# Designing a nanobody against dynein light chain Tctex-type 1

An arginine stands out from a helix of our target, dynein light chain Tctex-type 1 from Rhodymeniophycidae. Its positively charged tip can donate several hydrogen bonds, and beside it lies a hydrophobic patch shared with a second helix. All structures and effects here are computed, and none has been confirmed by experiment.

Target sequence: MATANPNGPDSPTASNKTVPHDSAIDNALLVSHNTLDEDFIKEIVEKAVDDVIQDATYSHDATNVWANKIAELLVRTLVNVDRDNKYIVTSMIVQNLRQGMRSATSCFWNAQTDNGYSLTREKNGMYVITTVFICKA

Starting nanobody: QVQLQESGGGLVQPGGSLRLSCAASGSTSSITNMGWYRQAPGKQRELVAAIILGTLKKYADSVKGRFTISRDNAKNTVYLQMNSLKPEDTAVYYCTADLFDDEEDYWGQGTQVTVSS

Predicted structure:
């Protein structure tokens, strides 16, 4: 509770000691993190992008529909695999005209239970940028 | 709308095998994910295995290497081959399906699997 100390806020985190691994405490704190890993998220994102876009090229009229389908497909898939989380999925499709683009995200959450993944896929003259946030319910 | 019908449950000895089937009928062309959940008495439902996005397979850690999920797309049927069964596999097994353009979750009625000597 009073672990934050204004007199020396960072000194106890020095990493010169071997971390004692009390496995009972670590297991209790980390159980929810092991359900959906980054490799699985990458796999389903790549599959969903391929299924929706296939071999199409950028279309001003169609890309909004594709972005919606990718996000919806991913949310439904994630819920099917693990119903104990909240999910936020965004999908952005950008025509590659060699223009610049910047994007930033900030989160206030529980870093021990909540995760975010951002994957960029270049396909058919487009960048498809998919972000998946997984937060413990 | 889809309807799901499970079959193949029963009583089996530890170490034995069962094969569950789940046949989907109705508006099946929109199915994106199908799979199996199970619920033991006093416990929450848990994922057992699923085929997602048409081809990707996901298994619970507790069943990897023992259970195999497969799908016959022509029959809209998903199978769960359960080998090396243990007493802790005793549960009601539910087939589930997700459709791309329908918010409703579809569940079968369940089939009992009991592993006991």
């Amino acid at each position: 509770m009073a672990t934050a100390n204004p007199n020396g806020p960072d000194s106890p985190t020095a990493s010169n000691k071997t971390v004692p691994h009390d496995s009972a405490i670590d297991n209790a704190l980390l159980v929810s993190h092991n359900t959906l890993d980054e490799d699985f998220i990458k796999e389903i994102v790549e599959k969903a992008v391929d299924d929706v876009i296939q071999d199409a090229t950028y279309s001003h009229d169609a890309t909004n529909v594709w972005a919606n389908k990718i996000a919806e497909l991913l949310v439904r898939t994630l819920v099917n695999v693990d119903r104990d989380n909240k999910y936020i999925v965004t999908s952005m499709i950008v025509q590659n005209l060699r223009q610049g683009m910047r994007s930033a995200t900030s989160c206030f959450w529980n870093a021990q239970t909540d995760n975010g993944y951002s994957l960029t896929r270049e396909k058919n003259g487009m960048y498809v940028i998919t972000t998946v946030f997984i937060c413990k319910a | 709308q889809v309807q799901l019908q499970e079959s193949g449950g029963g009583l089996v000895q530890p170490g034995g095998s069962l094969r569950l089937s789940c046949a989907a009928s109705g508006s099946t062309s929109s199915i994106t994910n199908m799979g199996w959940y199970r619920q033991a008495p006093g416990k929450q439902r848990e994922l057992v295995a699923a085929i997602i996005l048409g081809t990707l397979k996901k298994y619970a850690d507790s069943v990897k290497g023992r259970f195999t999920i497969s799908r016959d797309n022509a029959k809209n049927t998903v199978y769960l081959q359960m080998n090396s069964l243990k007493p802790e596999d005793t549960a009601v097994y539910y087939c589930t399906a997700d459709l791309f353009d329908d918010e409703e979750d579809y569940w079968g009625q369940g089939t009992q699997v009991t592993v006991s000597s």

Numbering runs sequentially along each chain, without an antibody scheme. The arginine is target Arg76, which the binder initially meets with CDR3, while CDR2 covers the patch around target Phe40, Ile44 and Val81. Each mutant is made from, and compared with, the working design, meaning the best so far.

## 1. Mutant T32W, N33Q, D105W

Together, T32W, N33Q and D105W leave the binder's predicted hold looser. In CDR1, Thr32 originally packs on target Leu73 and Asn33 hydrogen-bonds to target Thr77; in CDR3, Asp105 forms salt bridges with target Arg76 and Arg83. Tryptophan cannot replace that charge pairing, but the mutant has no reliable pose, so the cause stays open.

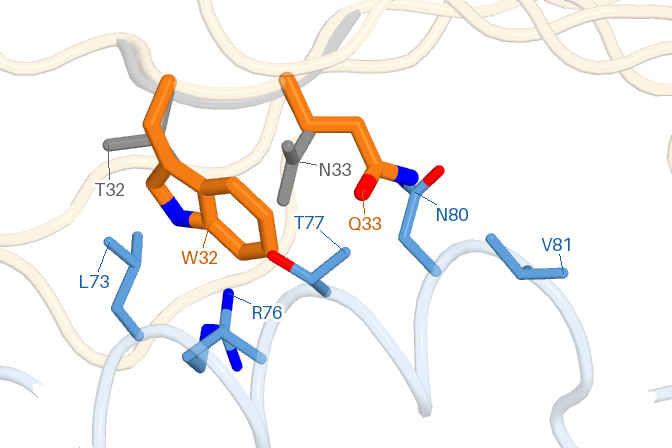
T32W and N33Q laid onto the earlier pose near target Leu73 and Thr77, with old side chains gray, new ones orange and target residues blue. In every panel, a dashed line is a polar contact in that particular model; a bond that most other predictions lack is treated as absent in the text.

## 2. Mutant I52L

The binder bearing I52L is predicted to stick far better than the working design. In CDR2, Leu52 packs on target Phe40, Thr77 and Val81, just as Ile52 does, and some contacts elsewhere even disappear, including binder Glu103's backbone bond to target Arg76. The contacts do not explain the gain; perhaps leucine, branching farther from the backbone, fits more comfortably. This becomes the working design.

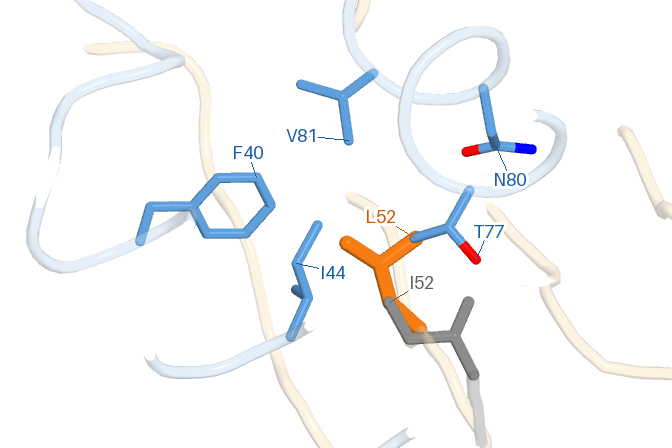
I52L beside target Phe40, Thr77 and Val81.

## 3. Mutant T32I, N33Y

For T32I with N33Y, the computed effect on binding is strongly unfavorable. Asn33 sits against target Thr77 and hydrogen-bonds to it, while Thr32 rests on target Leu73. Tyrosine needs much more room than asparagine, but the model cannot place this mutant with confidence, and the two edits are not separated.

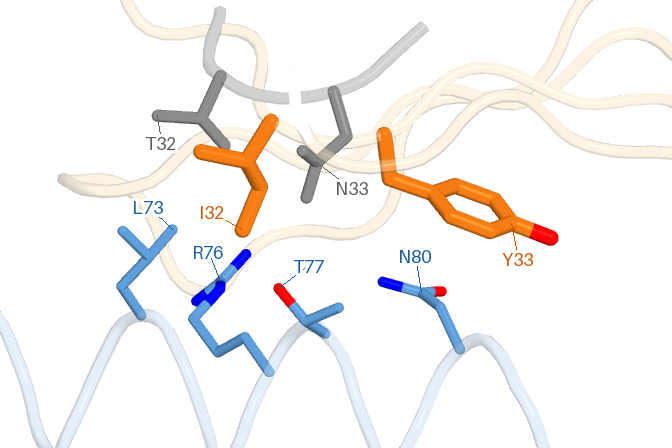
N33Y and T32I near target Leu73, Thr77 and Asn80.

## 4. Mutant S30G, T32I, L56I

Modeling suggests that, with S30G, T32I and L56I, the binder gains affinity. CDR1 position 30 makes no lasting contact either way. Ile32 keeps target Leu73, plausibly a better match for a hydrocarbon than for threonine's hydroxyl. In CDR2, Ile56 keeps leucine's partners, target Glu43, Ile44 and Lys47.

No single edit can take the credit, though the presence of T32I casts suspicion on N33Y in mutant 3. All three edits are carried forward.

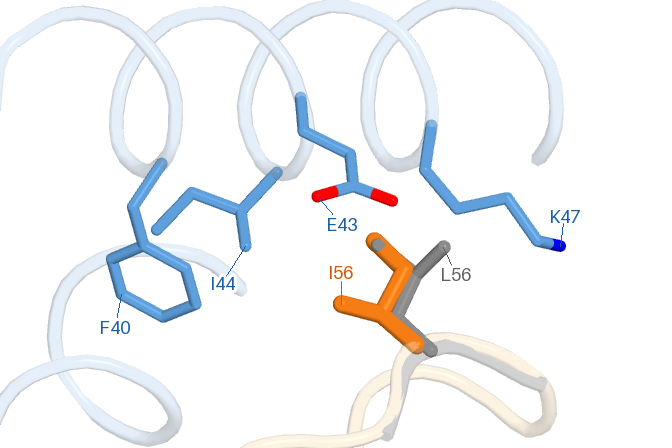
L56I against target Glu43, Ile44 and Lys47.

## 5. Mutant N33R, A50D, D105N

If N33R, A50D and D105N are applied, predicted binding drops sharply, and no dependable pose emerges. The edits replace Asn33 at target Thr77, charge a CDR2 position that grazes target Asn80, and neutralize Asp105, the partner of target Arg83. Any of these could be costly.

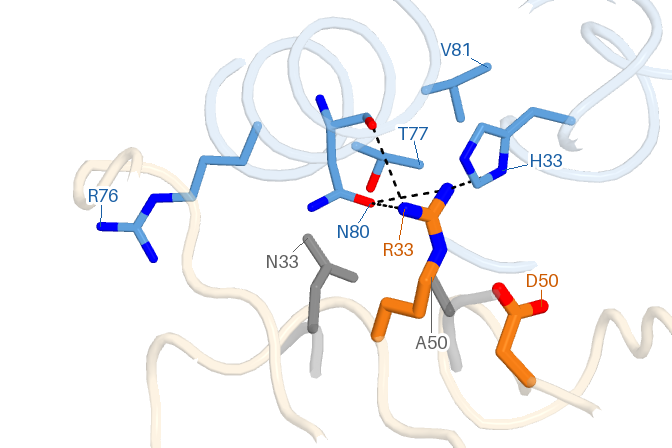
N33R and A50D near target Thr77, Asn80 and Val81.

## 6. Mutant K58S, D98Y, E104Q

K58S, D98Y and E104Q loosen the modeled grip. In CDR2, Lys58 bonds to the backbone of target Thr35 and packs on Thr35, Phe40 and Val81; short Ser58 reaches only Phe40. In CDR3, Tyr98 leans on target Arg76 and gives up aspartate's hydrogen bond to target Asn80, while position 104 loses only a glancing contact. Binder Leu99 and Asp102 also lose their backbone bonds to Arg76, so both loops probably suffer.

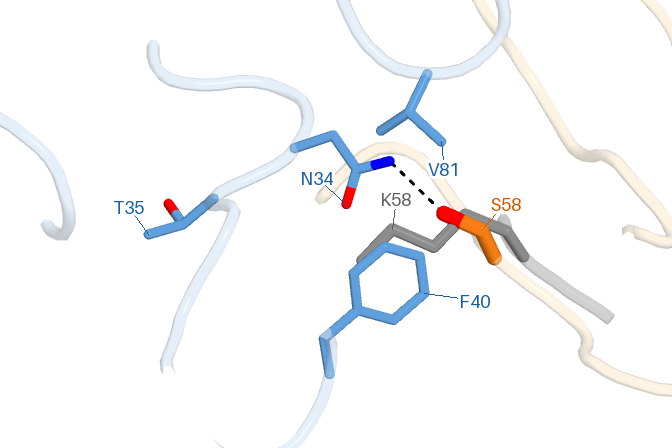
K58S near target Thr35, Phe40 and Val81.

## 7. Mutant D98G, L99W, D102F

With D98G, L99W and D102F, all in CDR3, the binder is expected to stick far worse. Gly98 has no side chain to bond with target Asn80. Trp99 loses the backbone bond to target Arg76, although Phe102 keeps its own. Binder Asn33 and Asp105 now bond to Asn80, apparently without making up for the disturbed loop.

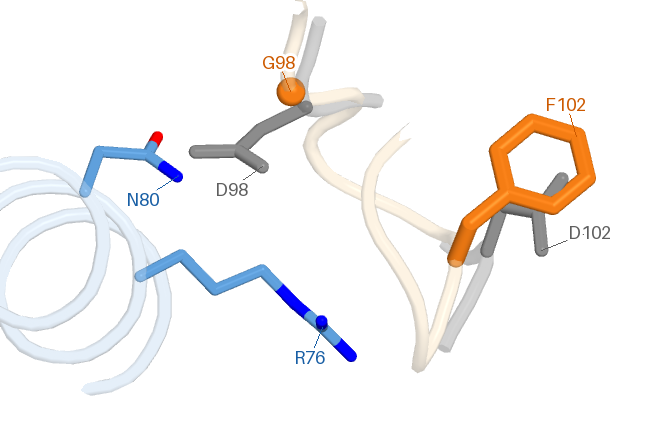
D98G and D102F beside target Arg76 and Asn80.

## 8. Mutant I56D, K58M, E103D

The predicted effect of I56D, K58M and E103D is highly unfavorable, with the pose left uncertain. Asp56 would bring negative charge to a spot against target Ile44 and Glu43, a plausible penalty despite nearby Lys47. Met58 also cannot make lysine's bond to target Thr35. Glu103 only brushes target Arg76, making its edit a less obvious suspect.

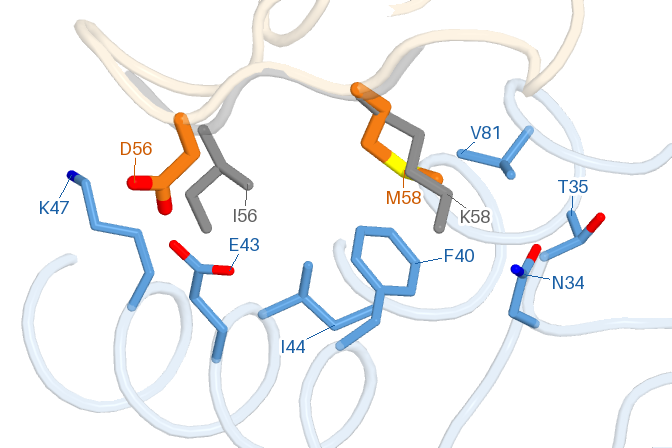
I56D and K58M laid onto the earlier pose near target Thr35, Phe40, Glu43 and Ile44.

## 9. Mutant I56H

Modeling indicates that I56H alone costs the binder much of its affinity. Ile56 lies on target Ile44 and against Glu43 and Lys47, whose charged tips sit on hydrocarbon stems. Histidine yields no trustworthy pose. We infer that this surface prefers an aliphatic side chain to a polar one, which also fits mutant 8.

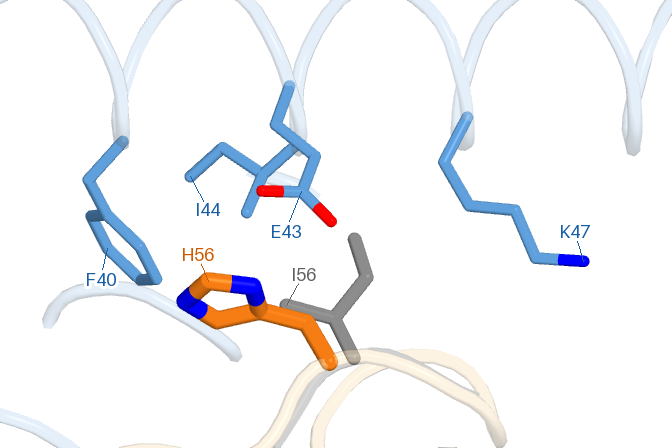
I56H near target Glu43, Ile44 and Lys47.

## 10. Mutant N33F, K58Y

Apply N33F and K58Y, and predicted binding goes up. Phe33 trades the hydrogen bond to target Thr77 for packing on target Asn80. Tyr58 gives up target Thr35 but keeps Phe40 and Val81, which suit a ring. Nearby, binder Leu52 moves from target Phe40 to Ile44, and binder Ile56 picks up Phe40.

Better hydrophobic packing may outweigh the lost hydrogen bonds, though we cannot divide the credit. A ring can evidently fit at position 33, so bulk alone does not explain mutant 3. Both edits join the working design.

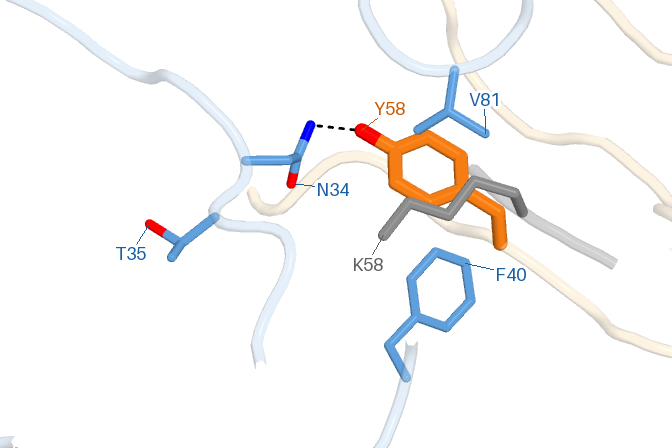
K58Y beside target Thr35, Phe40 and Val81.

## 11. Mutant F33R

F33R leaves the computed hold far looser. Arginine scarcely reaches target Asn80, where phenylalanine packs, and the pose shifts: framework Leu47 leaves target Val81, binder Thr55 leaves target Lys47, and binder Phe100 leaves target Lys69. A long cation seems ill suited to this spot near the target's arginines, consistent with mutant 5.

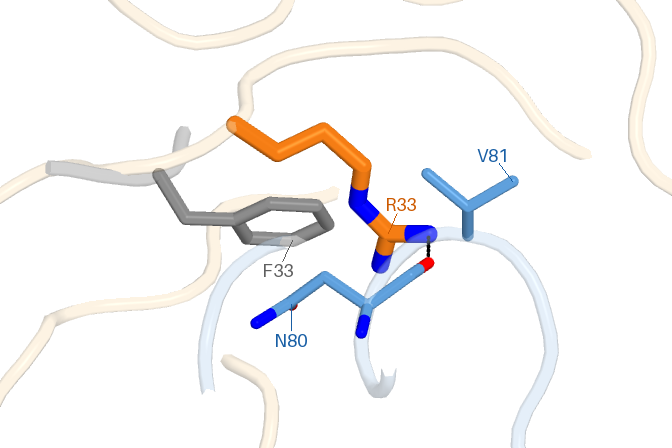
F33R near target Asn80 and Val81.

## 12. Mutant F33M, L52M, Y58N

The binder carrying F33M, L52M and Y58N sticks far worse in the model, which cannot settle on a pose. The edits remove the rings on target Asn80 and Phe40, along with the leucine on target Ile44, Thr77 and Val81. Methionine is still hydrophobic, but its flexibility, or the small polar Asn58, may leave the patch poorly filled.

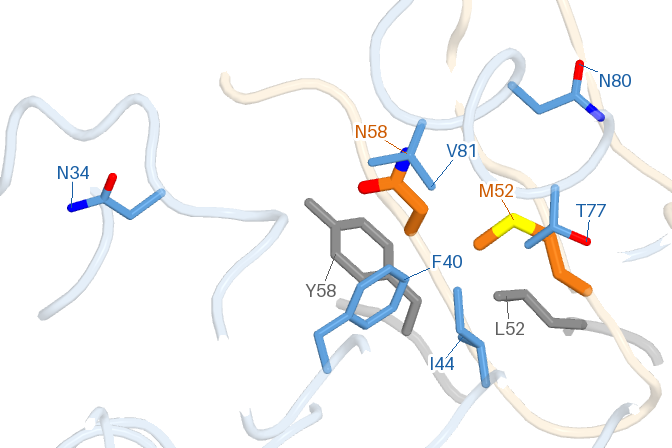
L52M and Y58N near target Phe40, Ile44, Thr77 and Val81.

## 13. Mutant F33I, D98L, F100L

F33I, D98L and F100L are predicted to be unfavorable for binding. Ile33 packs on target Thr77 and Asn80, and in CDR3 Leu100 retains phenylalanine's contacts with target Lys69, Glu72, Leu73 and Arg76. Leu98 rests on Arg76 but forfeits aspartate's salt bridge to it and hydrogen bond to Asn80. That polar loss is the likeliest cause, though it is not isolated.

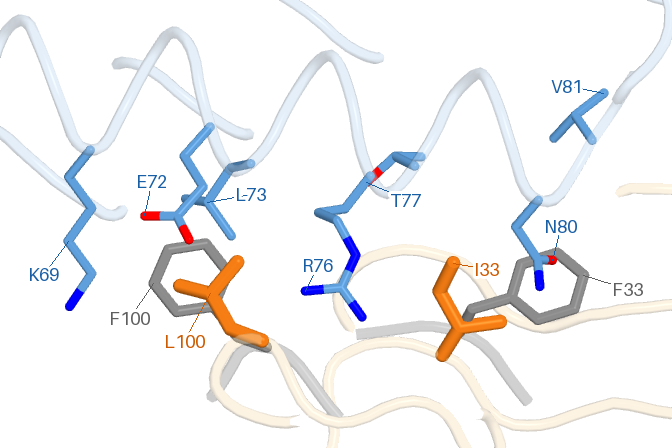
F100L and F33I along target Lys69, Leu73, Arg76 and Asn80.

## 14. Mutant I32P, Y58F, L99K

Modeling suggests a loss of affinity upon I32P, Y58F and L99K. Pro32 no longer packs on target Leu73, and binder Leu53 leaves it too. Lys99 loses the backbone bond to target Arg76. Phe58 keeps target Phe40 and Val81 and adds the target stretch from His33 to Leu36, yet this wider contact apparently cannot offset the losses.

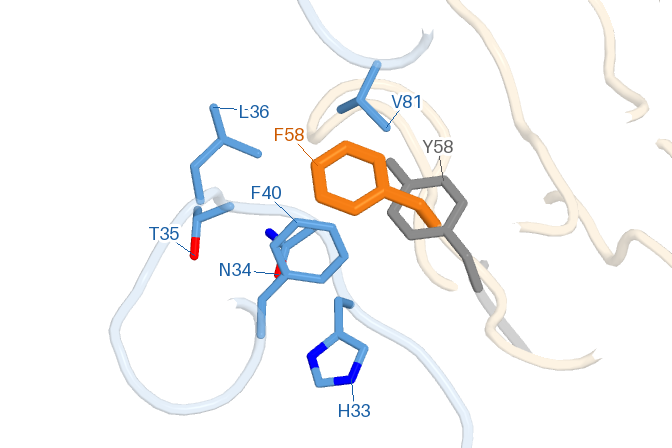
Y58F beside target His33 to Leu36, Phe40 and Val81.

## 15. Mutant L52E, F100L

If L52E and F100L are introduced, expected binding falls steeply, and no credible pose remains. Leu100 preserves its position's contacts in mutant 13, which points toward Glu52. Burying a carboxylate against target Ile44 and Val81 would strip away its water without supplying a countercharge.

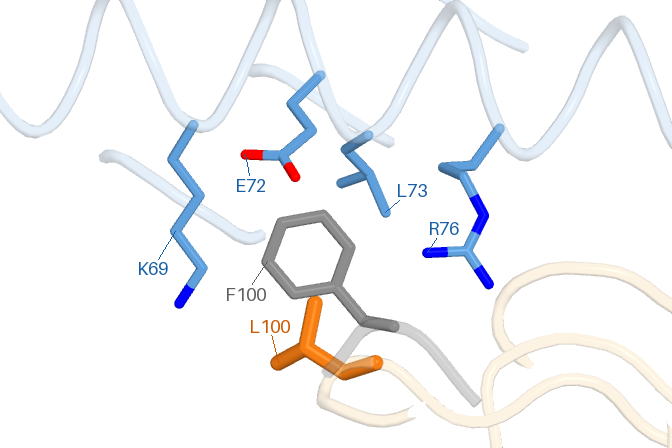
F100L laid onto the earlier pose near target Lys69, Glu72, Leu73 and Arg76.

## 16. Mutant F33A, L52I, F100W

F33A, L52I and F100W make the predicted hold much weaker. Ala33 hardly meets target Asn80. Ile52 keeps target Val81 but exchanges Ile44 and Thr77 for Phe40. Trp100, despite its size, keeps only target Leu73 and loses the backbone bond to Arg76. All three may contribute, and the reversal at position 52 agrees with mutant 2.

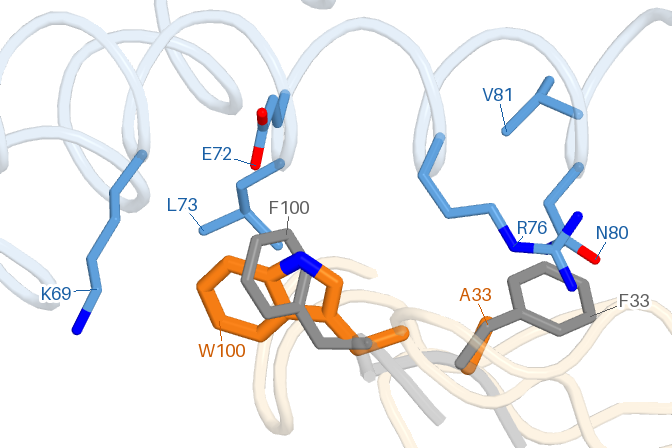
F100W and F33A near target Leu73, Arg76 and Asn80.

## What the target asks of a binder

The best design overall is mutant 10, carrying S30G, T32I, N33F, I52L, L56I and K58Y. Its predicted binding is far better than at the start, and its interface is modeled with confidence.

Final nanobody: QVQLQESGGGLVQPGGSLRLSCAASGSTSGIIFMGWYRQAPGKQRELVAAILLGTIKYYADSVKGRFTISRDNAKNTVYLQMNSLKPEDTAVYYCTADLFDDEEDYWGQGTQVTVSS

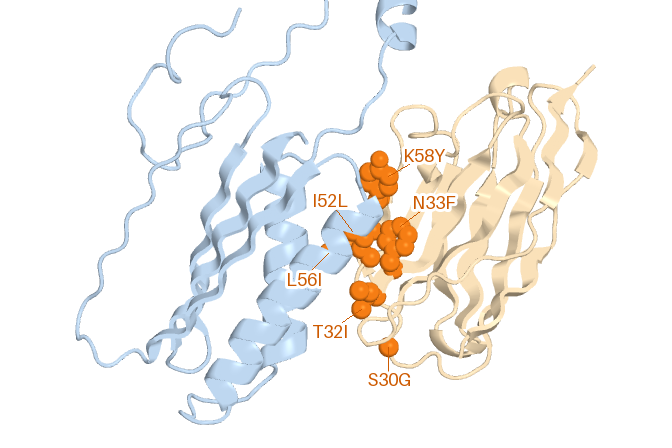
The final complex, with the target pale blue, the binder pale orange and side chains that differ from the start as orange spheres.

The predictions favor a hydrophobic CDR2 over target Phe40, Ile44 and Val81: leucine at position 52, an aliphatic residue at 56 and a ring at 58. Leucine over isoleucine at 52 is the one gain traced to a single edit. In CDR1, they favor Ile32 on target Leu73 and Phe33 on target Asn80, although each arrives with other edits.

CDR3 supplies the polar part. The favored loop keeps Asp98 paired with target Arg76 and Asn80, turns the backbones of Leu99, Phe100 and Asp102 toward Arg76, and lays Phe100 across target Lys69, Glu72 and Leu73.

The predictions argue most directly against arginine at binder position 33 and histidine at 56. On evidence from combined edits, they also discourage acidic residues at 52 or 56, small polar residues at 58, and replacing Asp98.